# Shaping a nanobody against a deazaflavin-dependent oxidoreductase

The target is a nitroreductase family deazaflavin-dependent oxidoreductase from the Terrabacteria group, possibly one domain of the full protein.

Target sequence: MAQIPDDLAAANRKLIGEFRAAGRSLPGRPLLLLTTTGARTGTARTTPMMYVRLDDRLLVIASAAGSPRHPDWYHNLVANPDVTVEVDGEEYRATARPADDRDALFARIEERYPFFTDHQAGVDRRIPVVELIRA

The binder is a 119-residue nanobody, starting as: QVKLEESGGGLVQAGRSLRLSCAASEHLSFLYLIGWFRQAPGKERESVAVISNYGGEISYADSVKGRFTISRDNAKKTLYLQMNSLKPEDTAVYYCAALYVGDGIYLSWGQGTQVTVSS

Backbone model:
């Protein structure tokens, strides 16, 4: 009996488990797992998220679904840029870097995924684009 | 944020059918899980039917198996619930809900549509 979990933590664990069981790749789905170190707790936190590849750069977008605050995973990687990435059947260590060329990247991301334009328009903060660089 | 809007509820006689629709503001292919829930007066909200878009799995509550069918039209961004052989016990507010993946997992609920089944 499938349910949508009441608890987002349970939903998070379910998706992580399904992704890993599928061999860390879901065909047609640009999904990765990002593991950051909690900025206040020091504990690992794994977040499933969509990614975008542009010119062989692996990018994630800290839109928080158009929320006015940066998501926790962004704050975590600013505090500690050493992360783990699970993507395309692999698991590896990476350096997470907020992109200096954010505006150029975001414009290209908006062309492919127009809903990011709505997310940016709805908030005052500049939505970061984060590059994940294999260590 | 994904917005969801239900329609198609109403008053129907027991044994008859009703079809609910859920219009989504986003392309359904971006949703991880999408489904129907219901809440009868004085009861907790319960799952009715859920589609997993990543695995294509469909799940039904035991109380509706064989009577209800969930389906979707990706081009119209619409989720459906076909409710056959309705019983007074199916009387509830029906909600559409979705889990989606952006930079984390997000949950959206519709505002609900009333279904009332008279004996």
């Amino acid at each position: 009996m499938a349910q949508i979990p009441d608890d987002l933590a349970a939903a998070n664990r379910k998706l992580i488990g399904e992704f890993r069981a599928a061999g860390r790749s879901l065909p047609g789905r640009p999904l990765l797992l990002l593991t950051t170190t909690g900025a206040r707790t020091g504990t690992a936190r794994t977040t499933p998220m969509m990614y975008v590849r542009l010119d062989d750069r692996l990018l994630v977008i800290a839109s928080a679904a158009g929320s006015p605050r940066h998501p926790d995973w962004y704050h975590n990687l600013v505090a500690n840029p050493d992360v783990t990435v699970e993507v395309d059947g692999e698991e590896y260590r990476a350096t997470a870097r907020p992109a200096d060329d954010r505006d150029a990247l975001f414009a290209r991301i908006e062309e492919r995924y127009p809903f990011f334009t709505d997310h940016q328009a709805g908030v005052d903060r500049r939505i970061p684009v984060v590059e994940l660089i294999r260590a | 944020q994904v917005k969801l809007e239900e329609s198609g509820g109403g008053l129907v006689q027991a044994g008859r059918s009703l079809r609910l629709s859920c219009a989504a503001s986003e392309h359904l292919s971006f949703l991880y899980l999408i489904g129907w829930f219901r809440q009868a007066p004085g009861k907790e909200r319960e799952s009715v039917a859920v589609i997993s878009n990543y695995g294509g799995e469909i799940s039904y509550a035991d109380s509706v198996k064989g009577r209800f069918t969930i389906s979707r039209d990706n081009a119209k961004k619409t989720l459906y619930l076909q409710m056959n052989s309705l019983k007074p016990e199916d009387t509830a507010v029906y909600y559409c809900a979705a889990l989606y993946v952006g930079d984390g997992i997000y949950l959206s609920w519709g505002q609900g549509t009333q279904v009332t089944v008279s004996s």

Numbering runs sequentially along each chain, without an antibody scheme. The target's site includes its N-terminus, a helix bearing L15 and E18, a loop bearing L26 and R29, the P48–M50 strand, and residues around A64, W73 and F115. All structures and binding effects here are computed predictions, not measurements.

## 1. Y54F+G102L

Problem: Say we engineer Y54F+G102L into the starting binder. Is a gain, a loss or no real change in binding predicted?

Solution: A gain, and this mutant becomes the running best. In CDR2, F54 keeps tyrosine's packing against target L15, L26 and R29, and takes over from binder N53 in making a backbone hydrogen bond to R29. In CDR3, L102 retains glycine's backbone bond with target M50 while reaching A65 and F115. Extra nonpolar burial plausibly helps, though neither mutation is tested alone.

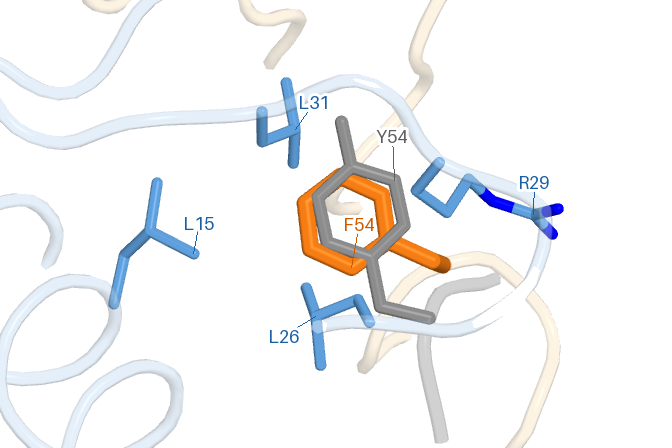
Y54F beside target L15, L26 and R29, with the old side chain gray, the new one orange and target residues blue. Each close-up shows one of several predicted models, with close polar atoms joined by dashes; the text follows the consensus of the predictions, so the two can differ.

## 2. N53H+F54D+V101M

Problem: After N53H+F54D+V101M, is the binder expected to attach better?

Solution: No, far less well. H53 gains contact with target R29, and M101 keeps target L31 and M49 but loses P48. D54 gives up all of phenylalanine's steady contacts. Placing a carboxylate by a leucine patch is a likely cost.

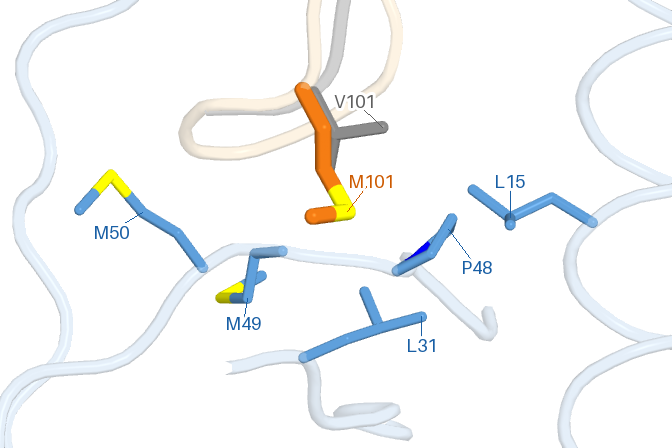
V101M near target L31, P48 and M49.

## 3. S29Y+Y32D+N53R

Problem: Where does S29Y+Y32D+N53R stand against the running best in predicted binding?

Solution: Behind it. In CDR1, Y29 loses serine's contact with target F115, and D32 trades tyrosine's hold on target L15 and E18 for a salt bridge to R29. Binder R53 brings positive charge near that same arginine. The salt bridge apparently cannot offset the lost packing and possible repulsion.

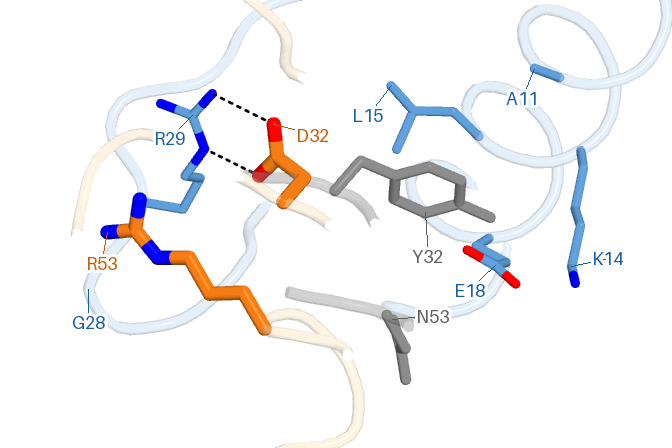
Y32D+N53R near target L15, E18 and R29.

## 4. I105L

Problem: Is modelled binding preserved, improved or reduced following I105L?

Solution: Preserved, and I105 stays. Leucine at this CDR3 position still meets target N12 and L15, exchanging P48 for A11. The two equally sized hydrophobic side chains seem to serve similarly.

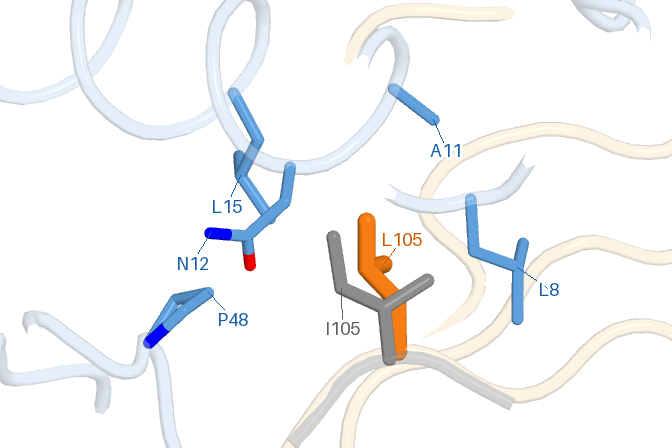
I105L among target A11, N12, L15 and P48.

## 5. S29I

Problem: Imagine a binder differing from the running best only by S29I. How would its predicted affinity compare?

Solution: Roughly unchanged, so the mutation is not kept. Position 29 leaves target F115 and only grazes R29. Binder F30 picks up F115, perhaps compensating, while binder R72 approaches the like-charged target R29.

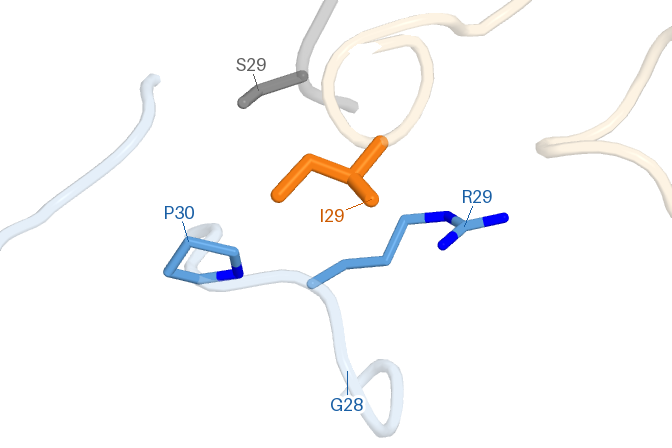
S29I near target G28, R29 and P30, with the old binder laid onto the new pose.

## 6. F30Y+Y32N+V101G

Problem: Say we introduce F30Y+Y32N+V101G. Gain, loss or no real change in computed binding?

Solution: A large loss. Y30 forfeits phenylalanine's contacts with target P30, M50 and Y113. N32 loses the hydrogen bond to target E18 and scarcely reaches L15. G101 has no side chain to rest on target L31, P48 and M49. Stripping packing from three places probably explains the drop.

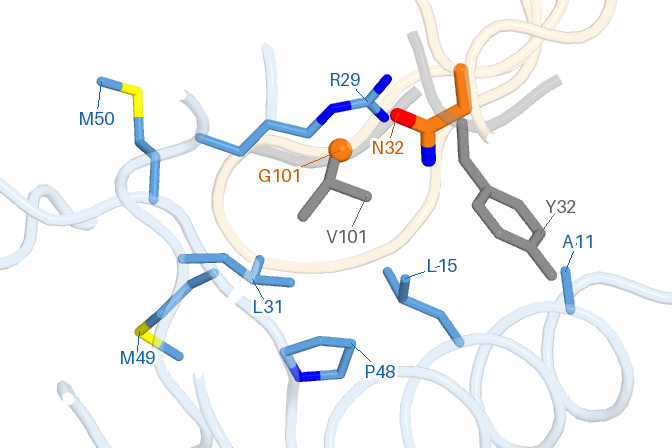
Y32N+V101G near target L15, L31, P48 and M49.

## 7. F30L+F54G

Problem: With F30L+F54G, is the binder predicted to attach better than before?

Solution: No, less well. Binder F30 lies against target P30, M50 and Y113, and binder F54 against target L15, L26 and R29, but their replacements merely brush R29. Smaller residues apparently cannot cover these surfaces, although the two effects cannot be separated.

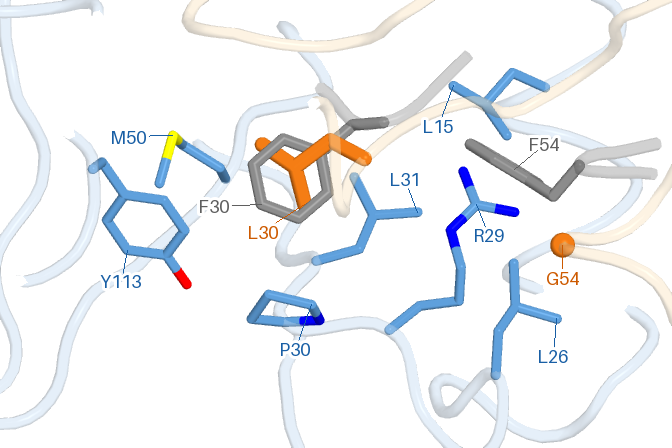
F30L+F54G near target L15, L26, R29, M50 and Y113.

## 8. Y32D+V50M+D103V

Problem: Where do the predictions place Y32D+V50M+D103V relative to the running best?

Solution: Far behind. The mutant cannot be placed reliably on the target, so its contacts are unknown. In the running best, Y32 hydrogen-bonds to target E18, V50 touches target M1 and A2, and D103 bonds to target A64 and W73. Aspartate at 32 might repel E18, and valine at 103 cannot form side-chain hydrogen bonds.

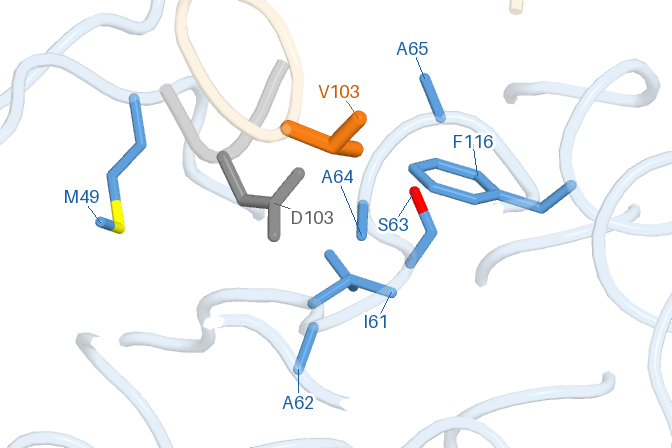
D103V near target A62, S63 and A64, with the mutant laid onto the earlier design's pose.

## 9. L28D+I34M+S52N

Problem: Is predicted binding preserved, improved or reduced following L28D+I34M+S52N?

Solution: Improved, and all three mutations carry forward. None of the old residues touches the target steadily. Now the D28 backbone hydrogen-bonds to target R29, M34 grazes target I4, and N52 hydrogen-bonds to target E18, perhaps because asparagine reaches farther than serine. Binder Y32 adds a bond to the target L15 backbone and, with binder L33, meets target K14. A firmer hold on this helix may outweigh the loss of F54's backbone bond to target R29.

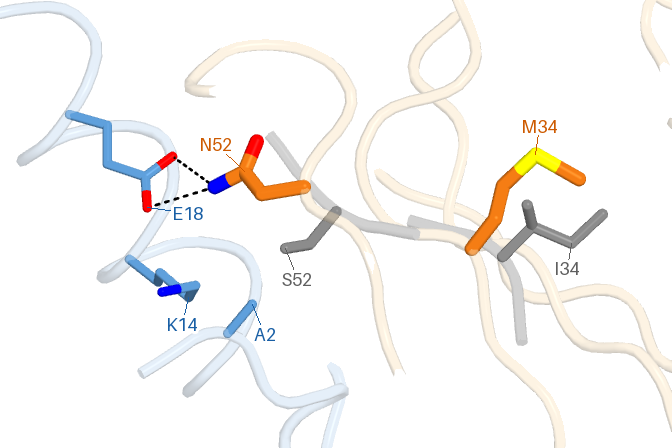
S52N+I34M near target A2, K14 and E18.

## 10. N53T

Problem: Imagine changing the new running best only by N53T. How would its computed affinity compare?

Solution: It is comparable, and N53 stays. Threonine keeps the backbone hydrogen bond to target R29 and adds one through its hydroxyl. Polar groups also bond well with water, which may explain the lack of net benefit.

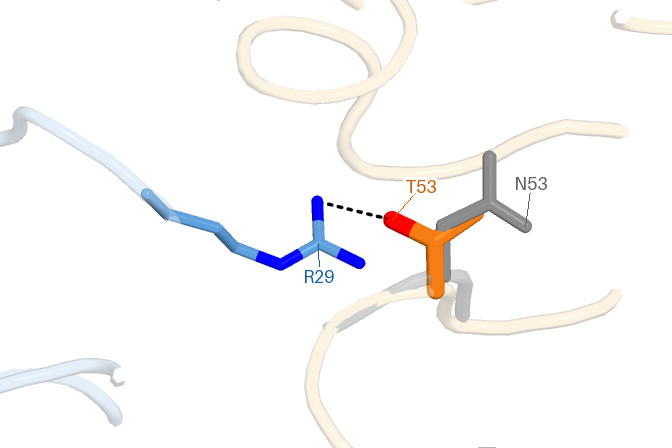
N53T beside target R29.

## 11. S59A

Problem: Say we engineer in S59A. Gain, loss or no real change in predicted binding?

Solution: No real change, so S59 remains. Alanine still sits against target M1 and A2 but lacks the hydroxyl that bonds to the A2 backbone. That bond, at a possibly mobile chain end, seems dispensable.

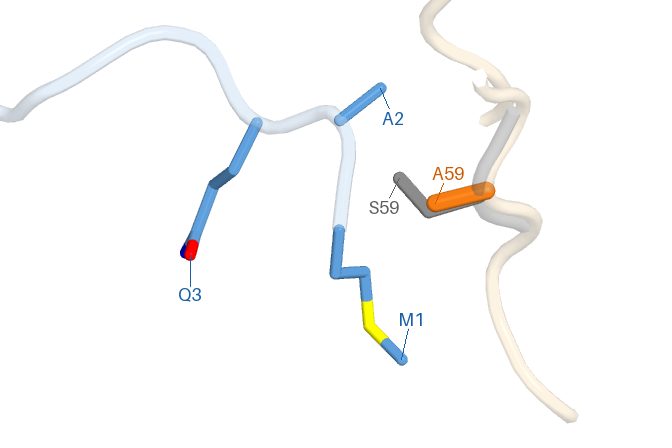
S59A beside target M1, A2 and Q3.

## 12. Y100L+D103S

Problem: After Y100L+D103S, is the binder expected to attach better?

Solution: No, about as before, and neither mutation is kept. L100 loses a glancing contact with target A65. S103 drops one hydrogen bond to target W73 but keeps its backbone bond there, along with the bond to the target A64 backbone. Binder G104 loses its bond with target P48. A small polar residue seems adequate at 103, even without a charge.

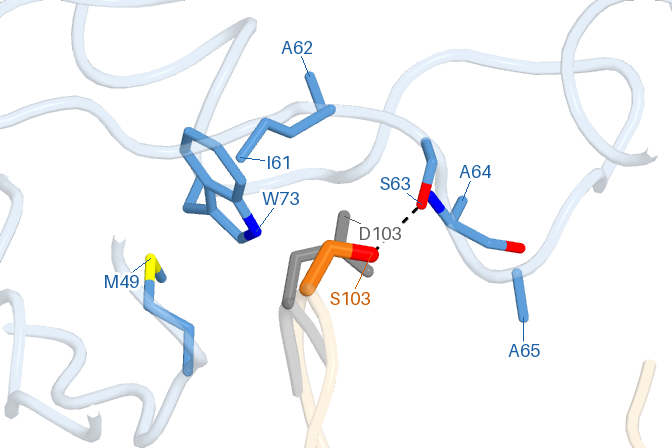
D103S near target A62, A64 and W73.

## 13. D103Y

Problem: Where does D103Y stand against the running best in modelled binding?

Solution: Behind it. Tyrosine presses against target A64 and A65 and retains the backbone bond to W73, but loses aspartate's side-chain bonds to A64 and W73. Binder L102 loses target A65, and binder G104 its bond with target P48. The serine mutant shares those last two losses without penalty, so the ring's bulk or the missing A64 bond is the likelier cause.

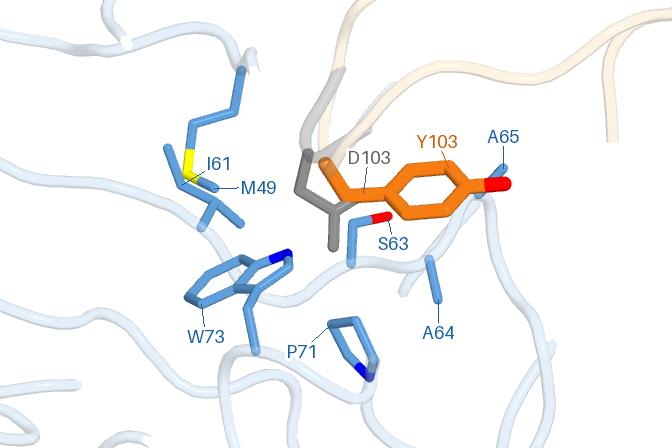
D103Y near target A64, A65 and W73.

## 14. Y100H

Problem: Is computed binding preserved, improved or reduced following Y100H?

Solution: Preserved, and Y100 stays. Tyrosine only skims target A65, and histidine makes no lasting contact. Together with the leucine mutant, this suggests that position 100 contributes little directly.

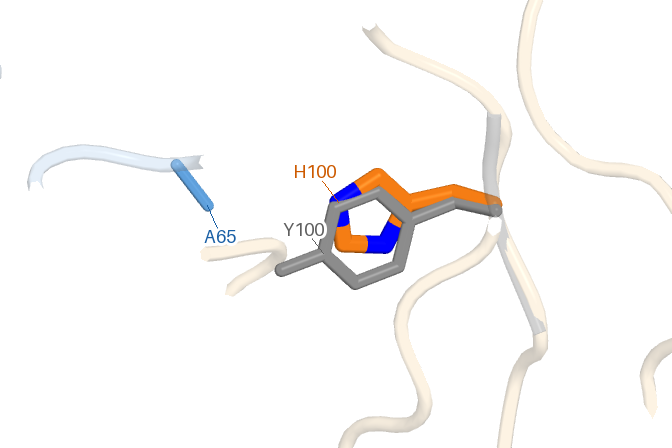
Y100H near target A65.

## 15. L102I

Problem: Imagine a version differing only by L102I. How would its predicted affinity compare?

Solution: Roughly unchanged, so L102 remains. Isoleucine keeps the backbone bond with target M50 and the contact with F115, exchanging A65 for packing on M50 and F116. This nonpolar surface appears to accept either branching pattern.

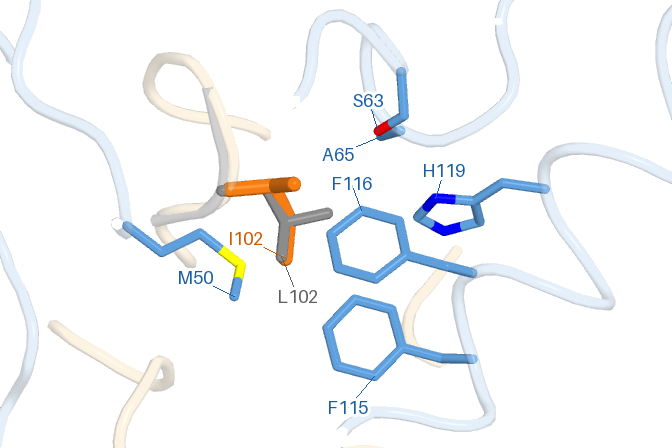
L102I among target M50, A65, F115 and F116.

## 16. L33R

Problem: Say we introduce L33R. Gain, loss or no real change in modelled binding?

Solution: No real change, and L33 stays. Arginine gives up leucine's contact with target I4 and forms a salt bridge with E18, while still lying against the target's positively charged K14. The gains and costs plausibly cancel.

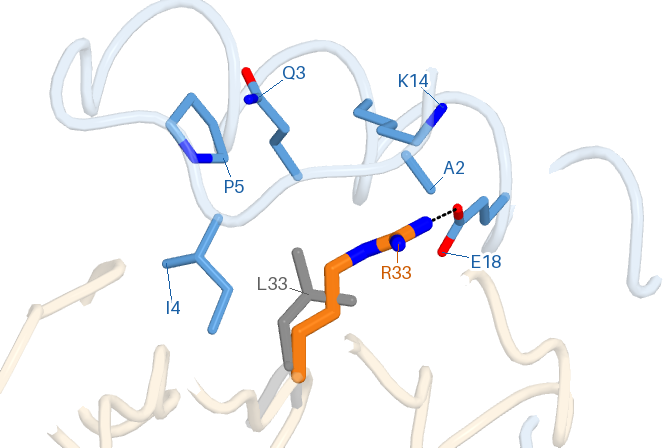
L33R near target I4, K14 and E18.

## 17. F54Q+G104F

Problem: With F54Q+G104F, is the binder predicted to attach better?

Solution: No, far less well. F54 nestles against target L15, L26, R29 and L31, whereas polar Q54 only skims the loop there. F104 touches target T47 but loses glycine's backbone bond with P48. That bond also disappears in the neutral Y100L+D103S mutant, so the lost ring at 54 or added bulk at 104 seems more important.

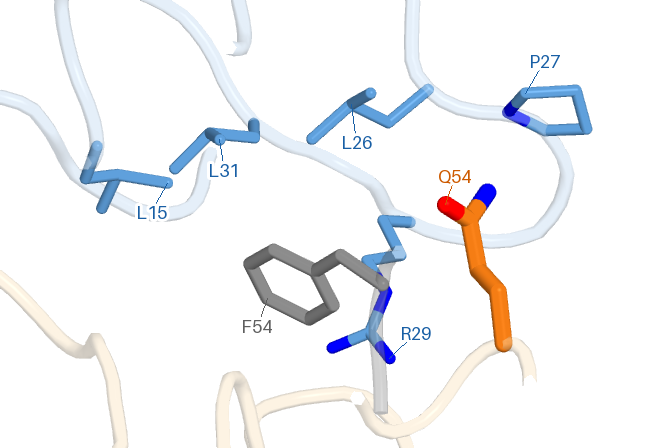
F54Q near target L15, L26, R29 and L31.

## 18. S29I

Problem: Where does S29I stand in predicted binding when made in the running best that now carries L28D+I34M+S52N?

Solution: Ahead, and it is kept. Serine's hydrogen bond to the target G28 backbone gives way to isoleucine packing on target F115. Binder D28 gains target Y113, while binder F30 moves from target P30, M50 and Y113 to L26 and R29. The same mutation is neutral in mutant 5, where I29 misses F115, so the intervening mutations may let CDR1 settle differently.

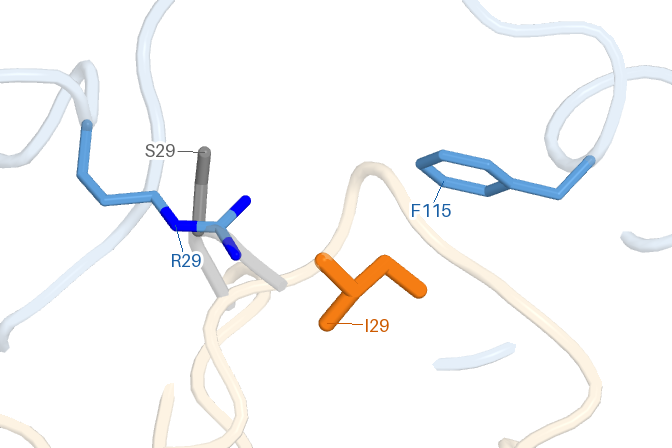
S29I near target R29 and F115, with the old binder laid onto the new pose.

## The resulting design

Mutant 18 is the overall best, carrying L28D+S29I+I34M+S52N+Y54F+G102L. It is predicted to bind far better than the start, with a confidently modelled interface.

Final sequence: QVKLEESGGGLVQAGRSLRLSCAASEHDIFLYLMGWFRQAPGKERESVAVINNFGGEISYADSVKGRFTISRDNAKKTLYLQMNSLKPEDTAVYYCAALYVLDGIYLSWGQGTQVTVSS

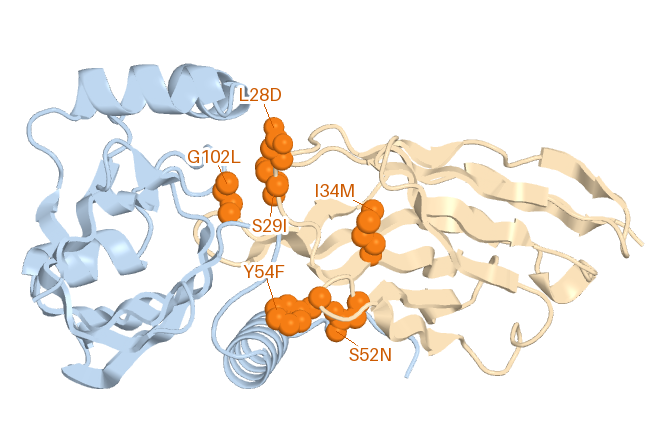
The final complex, with the target pale blue, the binder pale orange and side chains that differ from the start as orange spheres.

## What does this target want from a binder?

The predictions favor aromatic residues against the target helix. Binder F54 covers target L15, E18, F19 and A22 as well as nearby L26, while binder Y32 lies on L15 and joins binder N52 in hydrogen-bonding to E18. Binder F30 adds a ring beside target L26 and R29.

They also favor branched hydrophobic side chains on the binder: valine at 101 against the target strand, leucine or isoleucine at 102 and 105, and isoleucine at 29 when it can reach target F115. Binder position 103 suits a small polar residue that bonds to the target A64 backbone, flanked by backbone bonds from 102 and G104 to target M50 and P48. Binder positions 33, 53, 59 and 100 each tolerate the single mutation tried.

The predictions disfavor tyrosine at 103, and combinations that replace the rings at 32 or 54 with polar or tiny residues. An added hydrogen bond or salt bridge does not ensure a computed gain, especially when it costs packing or brings like charges together.